# Nanobody design against alanine–glyoxylate aminotransferase 2

The target was mitochondrial alanine–glyoxylate aminotransferase 2.

Target sequence: MATIEVIESEGLVTNAADRGRQLRDGLEGLKDKYPLMGDVRGMGLMQAIEMVGPDKTPSPEAVARLFELTKQNGLLIGKGGLMGNVIRITPALNVTRDHVDEALDRLDRSLAQMGRNFE

Starting nanobody, numbered sequentially along the chain: QVQLVESGGSLVQPGGSLRLSCAASGRTSNIEEMGWFRQAPGKEREFVAAIIWSTGITNYADSAKGRFTLSRDNTKNTVYLQMNSLKPDDTAVYYCAAAAIDERRYRPDEIIYWGQGTQVTVSS

Computed backbone of the complex, before any changes:
């Protein structure tokens, strides 16, 4: 039993590392595409996006808009940060490659829908 | 699991200066942001300033810009709020806050830790 649990735990750790890199690479790609994404940070499957306005000031308004759009597009995200301008993306440890790809696609669509007030 | 201890609150005259400090202890490795909020009597707690731990970037509420400066000492997990040109409207209890990641295995999430507050009174 302990050996089986250790093997399963190591498999989840490996998946989190691999899928975390996949997620991070996708988020960095989106950051290049959308100036609203002021910073991407985190480790593994614990990723965060700092939302900013055109002058790089914190934008909780962008978070509120993106939160609504991601909900409409079927992506669950968290909100955070002391200034309320952080989006958190924390998939389950057993997330698959296809799930990460879909999350990034839904996020991309949501960012594209933000409107000119947030460009 | 994170404890925040503020100090430096005092009575000062308008135009005066104060320096607040906040030391974090406990499981501090997961802290992503530290900063200050304040609450005047009968008002809601409001944001004053915060620093992003990984980058050192600071952000200020409009009421603090140009008068308050937030800095940090990474080796002590401590932030400082230098408050200059103080006004009676700055009278409040100042609370240190830290945003940290809760590493619960099932679903990591953010936790905000609060200090007990330190009183700042600006009065002649």
């Amino acid at each position: 039993m302990a050996t089986i649990e250790v093997i399963e735990s190591e498999g989840l750790v490996t998946n989190a590392a691999d899928r975390g890199r996949q997620l991070r690479d996708g988020l960095e790609g989106l950051k290049d595409k959308y100036p609203l994404m002021g910073d991407v940070r985190g480790m593994g499957l614990m990723q965060a996006i700092e939302m900013v306005g055109p002058d790089k000031t914190p934008s909780p308004e962008a978070v509120a808009r993106l939160f609504e759009l991601t909900k409409q597009n079927g992506l669950l995200i968290g909100k955070g940060g002391l200034m309320g301008n952080v989006i958190r993306i924390t998939p389950a440890l057993n997330v698959t490659r296809d799930h990460v790809d879909e999350a990034l696609d839904r996020l991309d669509r949501s960012l594209a829908q933000m409107g000119r007030n947030f460009e | 699991q994170v404890q925040l201890v503020e100090s430096g609150g005092s009575l000062v005259q308008p135009g005066g200066s104060l320096r607040l400090s906040c030391a974090a202890s406990g499981r501090t490795s997961n802290i992503e942001e530290m900063g200050w909020f304040r609450q005047a009597p009968g008002k809601e707690r409001e944001f004053v300033a915060a620093i992003i731990w990984s980058t050192g970037i600071t952000n200020y509420a409009d009421s603090a810009k140009g008068r308050f400066t937030l800095s940090r000492d990474n080796t002590k997990n401590t932030v400082y709020l230098q408050m200059n040109s103080l006004k009676p409207d700055d009278t409040a209890v100042y609370y240190c806050a830290a945003a940290a990641i809760d590493e619960r295995r099932y679903r990591p999430d953010e936790i905000i830790y609060w200090g007990q507050g330190t009183q700042v009174t600006v009065s002649s």

All structures and outcomes described here were computed predictions, and none was tested by experiment.

## 1. A50M, N59V and P108I

For this binder, A50M, N59V and P108I together were predicted to hinder binding. In CDR2, Met50 kept alanine's contact with target Leu82 and also reached Met83, while Val59 held target Pro58 but lost Met83. In CDR3, Ile108 lay against target Met46 and Thr90, as proline had. Binder Glu32 gained a salt bridge to target Arg41, but binder Glu33 came close to target Glu50. Repulsion between these acids may have contributed, though no single change could be blamed. The starting sequence remained the working design.

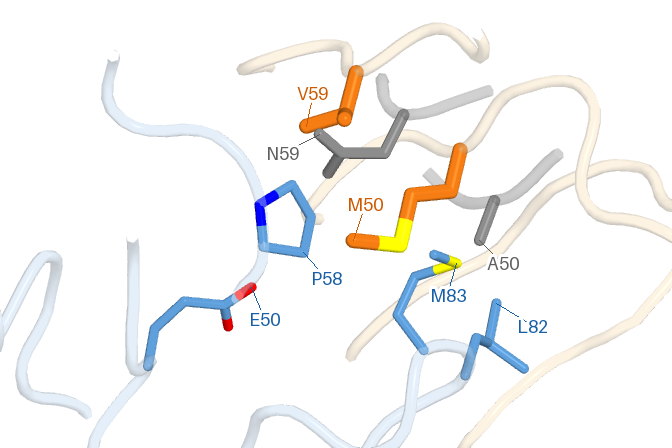
A50M and N59V near target Glu50, Pro58, Leu82 and Met83, with old side chains gray, new ones orange and target residues blue. Each close-up shows one of several predicted models, with close polar atoms joined by dashes; the text goes by what most predictions agree on, which may be fewer bonds.

## 2. E110K

The E110K variant was expected to leave the binder far less able to bind the target. Glu110 in CDR3 had rested against target Gly80 and Arg88, hydrogen-bonded to the Gly81 backbone and formed a salt bridge with Arg88. The candidate could not be placed reliably on the target, plausibly because lysine brought a positive charge to a site facing arginine.

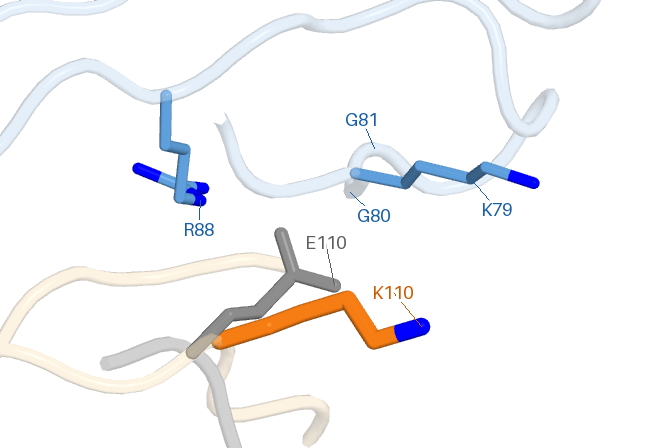
E110K beside target Lys79, Gly80, Gly81 and Arg88.

## 3. E33D and A97L

With E33D and A97L, the binder appeared in the prediction to bind much less tightly. Glu33 in CDR1 had paired with target Arg41, lain against Gly81 and Leu82, and hydrogen-bonded to the Leu82 backbone. Ala97 in CDR3 had only grazed that leucine. No dependable complex emerged. The shorter acid may have fallen short of its partners, or the new leucine may have caused crowding.

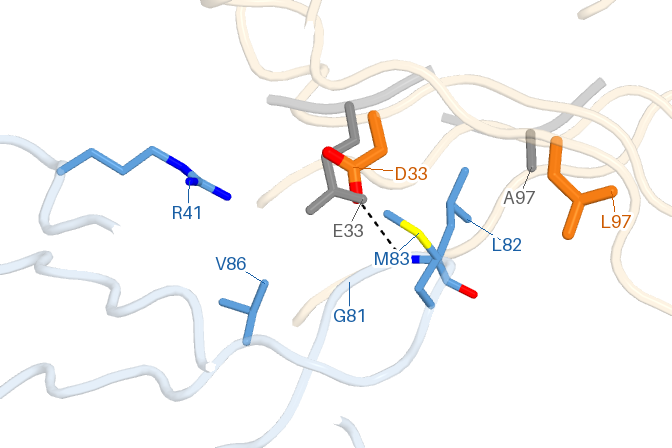
E33D and A97L with target Arg41, Gly81, Leu82 and Met83.

## 4. I52Y and A98W

The changes under evaluation were I52Y and A98W, and the result was predicted to be a much looser binder than the working design. Ile52 in CDR2 had brushed target Arg41 and Glu50, and Ala98 in CDR3 had scarcely reached target Leu82. The large rings may have been hard to accommodate, but the modelled complex was too uncertain to show a cause.

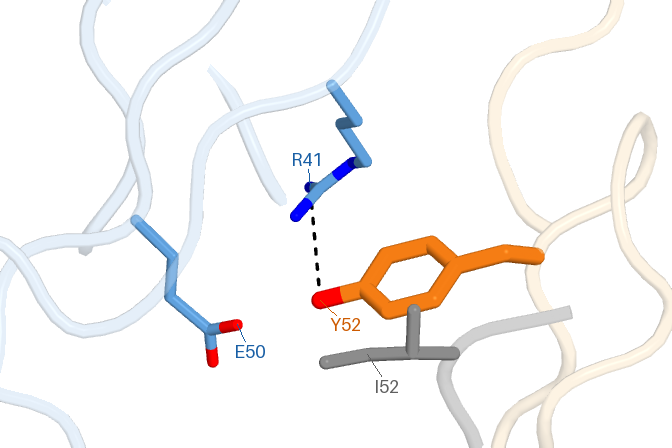
I52Y near target Arg41 and Glu50.

## 5. N59M

The binder bearing N59M was predicted to stick to the target worse than the working design. Methionine met target Pro58 and Met83 just as asparagine had, and binder Ile52 gained contact with target Glu50. These contacts did not explain the loss, but hydrophobic neighbours evidently did not guarantee a benefit from a more hydrophobic side chain.

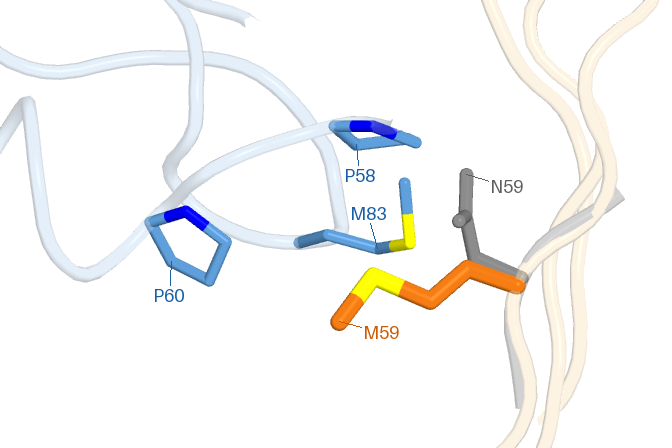
N59M near target Pro58, Pro60 and Met83, with the old binder laid onto the new pose.

## 6. G35R and R107T

The variant with G35R and R107T was computed to be strongly affinity-lowering. Gly35 in CDR1 had made glancing contact with target Leu82, as had Arg107 in CDR3 with target Thr90 and Ala92. No trustworthy binding arrangement was found. A long, charged side chain beside the target's leucine was a plausible cause, although neither change was isolated.

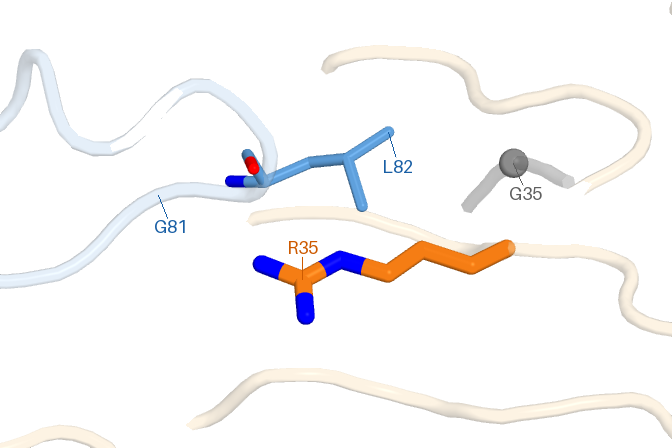
G35R beside target Gly81 and Leu82.

## 7. E32D

For this binder, E32D was predicted to help binding. Glu32 in CDR1 had formed a salt bridge with target Arg88, whereas Asp32 paired with both Arg41 and Arg88. Shortening the side chain by a methylene preserved the charge and probably placed it better between the arginines. This candidate became the working design.

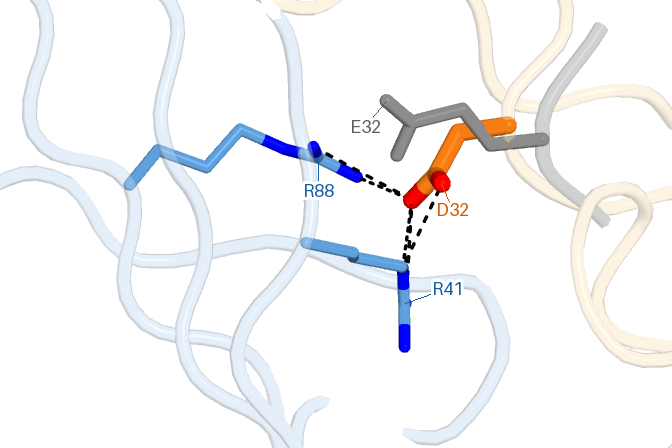
E32D with target Arg41 and Arg88.

## 8. I52T, T55S and I57K

The variant with I52T, T55S and I57K was expected to leave the binder better able to bind the target. All three changes lay in CDR2. Thr52 kept isoleucine's contact with target Arg41, and Ser55 gave up a faint contact with target Asp39. Ile57 had lacked a lasting partner, but Lys57 formed a salt bridge with target Glu50. That charge pair offered a possible explanation, though the gain belonged to the set. All three joined E32D in the working design.

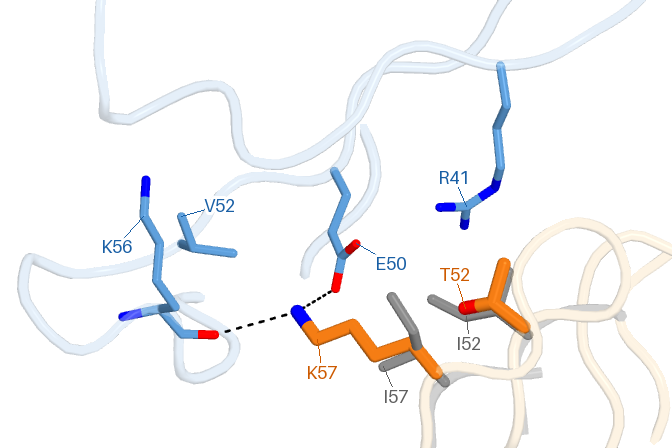
I52T and I57K near target Arg41, Glu50, Val52 and Lys56.

## 9. G35V

With G35V, the modelled binder appeared to bind far less tightly. Valine pressed against target Leu82 and Met83, where glycine had hardly touched Leu82. Binder Asn59 gained a hydrogen bond to target Glu50 but left Met83, binder Glu33 lost target Gly81, and binder Pro108 lost its backbone hydrogen bond to target Thr90. As with arginine earlier, a side chain here probably took up room that the target's loop needed. Gly35 was retained.

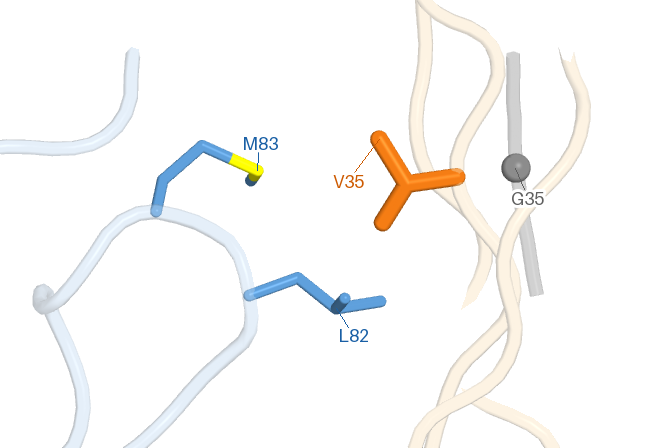
G35V beside target Leu82 and Met83, with the old binder superimposed on the new pose.

## 10. D32T, A97V and I101S

Next came D32T, A97V and I101S, giving a much looser predicted binder than the working design. Thr32 lost aspartate's salt bridges to target Arg41 and Arg88. In CDR3, Ser101 only skimmed target Met46 and Arg88, against which isoleucine had packed. Val97 made fuller contact with target Leu82, and binder residues 107 to 109 gained backbone-mediated hydrogen bonds to target Arg88 and Lys79. These gains apparently could not replace the lost charge and packing.

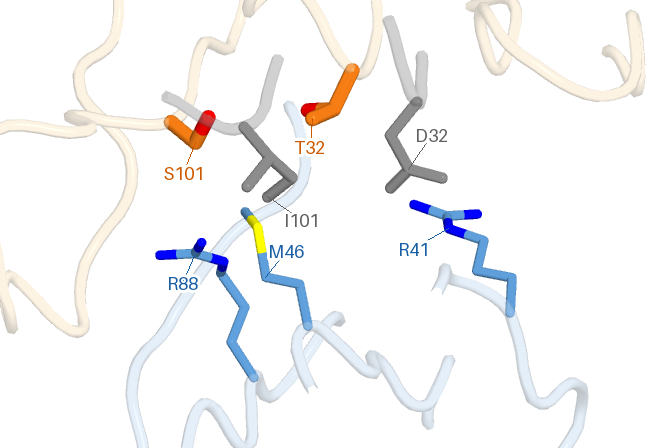
I101S and D32T with target Arg41, Met46 and Arg88.

## 11. E33T and P108L

The binder bearing E33T and P108L was predicted to stick far worse than the working design. Thr33 still touched target Leu82, but lost glutamate's hydrogen bond to that residue's backbone and its contact with Gly81. Leu108 stayed against target Met46 and Thr90 without proline's backbone hydrogen bond to Thr90. Since much of the packing survived, the missing polar contacts may have mattered.

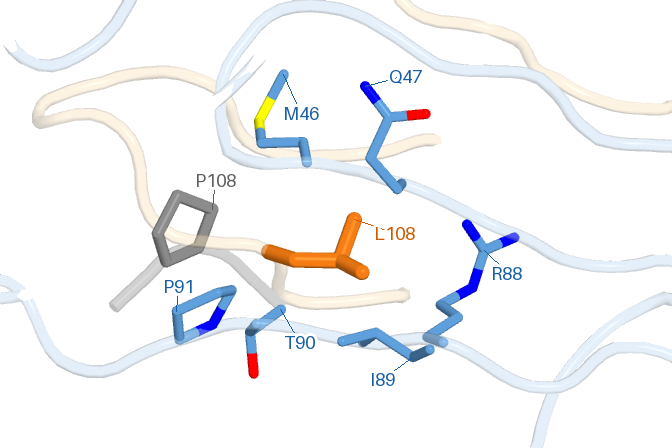
P108L among target Met46, Arg88, Ile89 and Thr90.

## 12. D32G and R107F

The variant with D32G and R107F was computed to be affinity-lowering. Gly32 engaged neither target arginine. Arg107 had hydrogen-bonded to the backbone of target Thr90, while Phe107 settled against target Leu76. Binder Pro108 left target Met46 and switched its backbone hydrogen bond from Thr90 to Arg88, and binder Asp109 bonded to the backbone of target Lys79. Losing the acid at binder position 32 again seemed a likely cost.

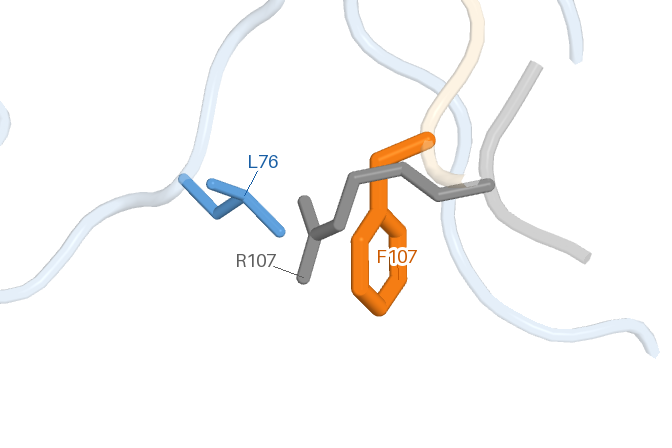
R107F beside target Leu76, with the old binder overlaid on the new pose.

## 13. A98G and P108V

For this binder, A98G with P108V was predicted to hinder binding. Gly98, like alanine, made only marginal contact with target Leu82. Val108 still touched target Thr90 but lost the backbone hydrogen bond to it, along with the contact with Met46. Isoleucine, leucine and valine at position 108 had each appeared in poorer candidates. This suggested that proline's rigid ring helped shape CDR3, although it was never replaced alone.

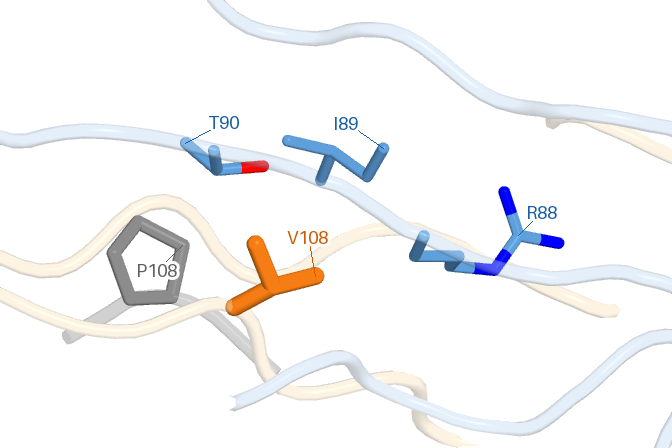
P108V near target Arg88, Ile89 and Thr90, with the old binder laid onto the new pose.

## 14. T52I, A98F and I101Y

The variant with T52I, A98F and I101Y was expected to leave the binder about as able to bind the target. Ile52 kept the contact with target Arg41, Phe98 found no consistent partner, and Tyr101 held target Arg88 but not Met46. The binder shifted, and its Asp32 lost the salt bridge to Arg88, while its Pro108 and Asp109 gained contacts with target Gly78, Arg88 and Lys79. Gains and losses may have cancelled, and the changes were not carried forward.

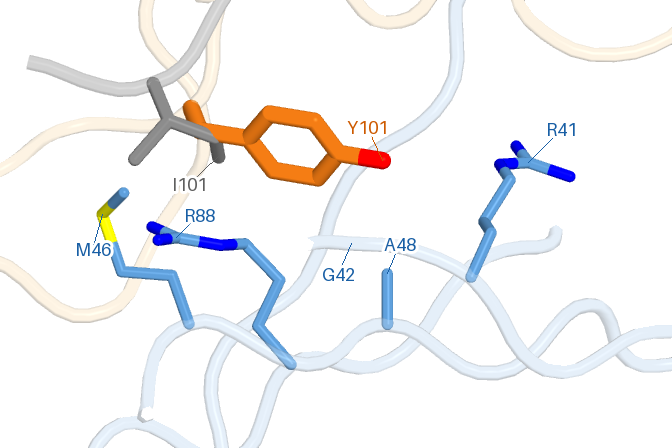
I101Y near target Arg41, Met46 and Arg88.

## 15. S29F and Y106E

With S29F and Y106E, the binder appeared in the prediction to bind more tightly. Position 29 in CDR1 had no persistent target contact before or after, and Glu106 in CDR3 gave up tyrosine's packing against target Ala92 and Leu93. Direct contacts therefore did not explain the gain. The binder did move, however: its Pro108 left target Met46 and Thr90 for Ile77 and Gly78, and its Ala99 reached target Gly81. The benefit may have come indirectly from this new seating. Both changes entered the working design.

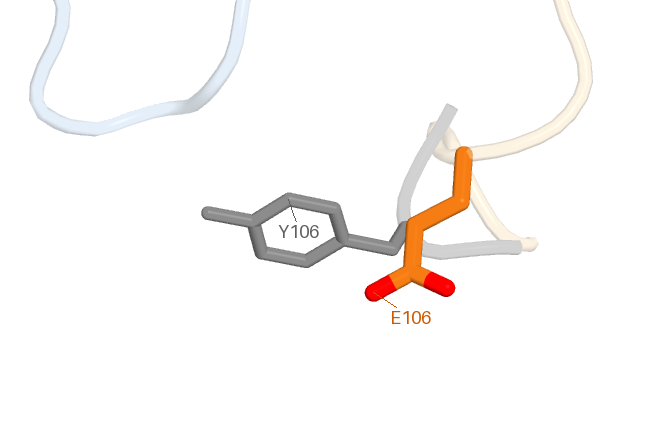
Y106E, with the old binder laid onto the new pose and no target residue near enough to draw.

## 16. E33A

The change under evaluation was E33A, and the result was a looser predicted binder than the working design. Alanine still touched target Leu82, but lost the salt bridge to Arg41, the contact with Gly81 and the hydrogen bond to the Leu82 backbone. Binder Lys57 also parted from target Glu50, although binder Arg107 gained a hydrogen bond to the backbone of target Ile77. Glutamate's reach and polar tip probably helped seat this region, and it was retained.

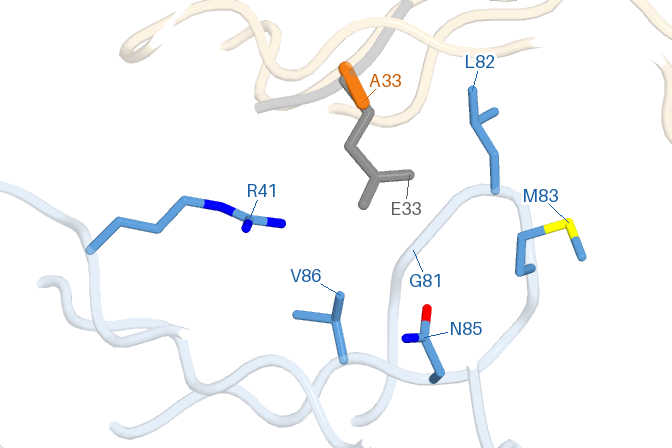
E33A with target Arg41, Gly81, Leu82 and Met83.

## 17. D32S

The binder bearing D32S was predicted to stick to the target far worse than the working design. Asp32 had been paired with target Arg41, whereas serine made no lasting contact, and binder Asn59 also lost target Met83. Together with the threonine and glycine candidates, this lone change suggested that the position needed a negative charge. Aspartate stayed.

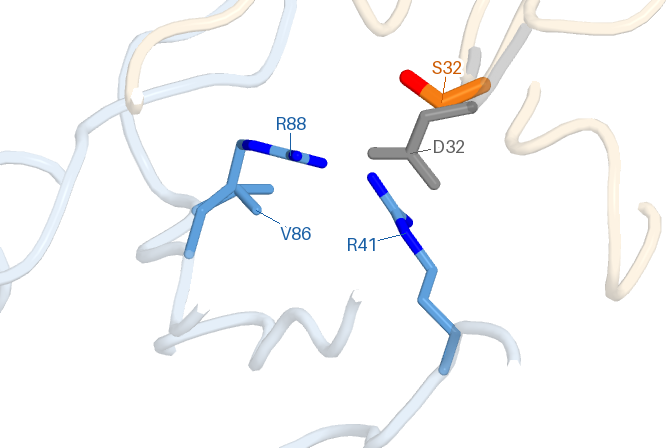
D32S near target Arg41, Val86 and Arg88.

## The resulting design

The best design carried S29F, E32D, I52T, T55S, I57K and Y106E. It was predicted to bind far better than the starting nanobody, and its interface was modelled with confidence.

Final sequence: QVQLVESGGSLVQPGGSLRLSCAASGRTFNIDEMGWFRQAPGKEREFVAAITWSSGKTNYADSAKGRFTLSRDNTKNTVYLQMNSLKPDDTAVYYCAAAAIDERRERPDEIIYWGQGTQVTVSS

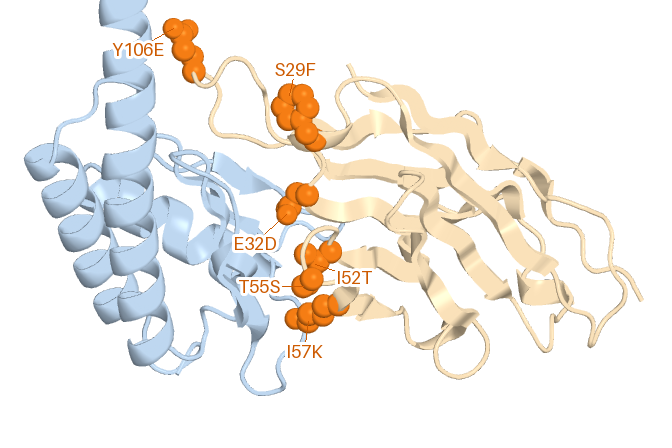
The whole final complex, with the target pale blue, the binder pale orange and side chains that differ from the start as orange spheres.

## What the predictions favored

The predictions favored acids facing the target's arginines, with binder Asp32 and Glu33 against Arg41 and binder Glu110 against Arg88. Aspartate suited position 32 better than glutamate did, while the glutamates at 33 and 110 also reached the target's backbone at Leu82 and Gly81, respectively. Binder Lys57, part of a favorable set of changes, complemented target Glu50.

Around target Leu82 and Met83, they favored a hydrophobic surface with room left open. Binder Phe37, Phe47 and Ile112 supplied bulk, though they were never varied, while Gly35, Ala50, Ala97 and Ala99 stayed small. Asparagine was preferred to methionine at binder position 59. In CDR3, Pro108 lay against target Ile77 and Gly78, and a sizeable side chain at 101 covered target Arg88.

The clearest things to avoid, on these predictions, were removing the acid at binder position 32 or 33, reversing the charge at 110 and adding bulk at 35. Replacing Pro108 or shrinking Ile101 also looked unfavorable, though only in combination with other changes.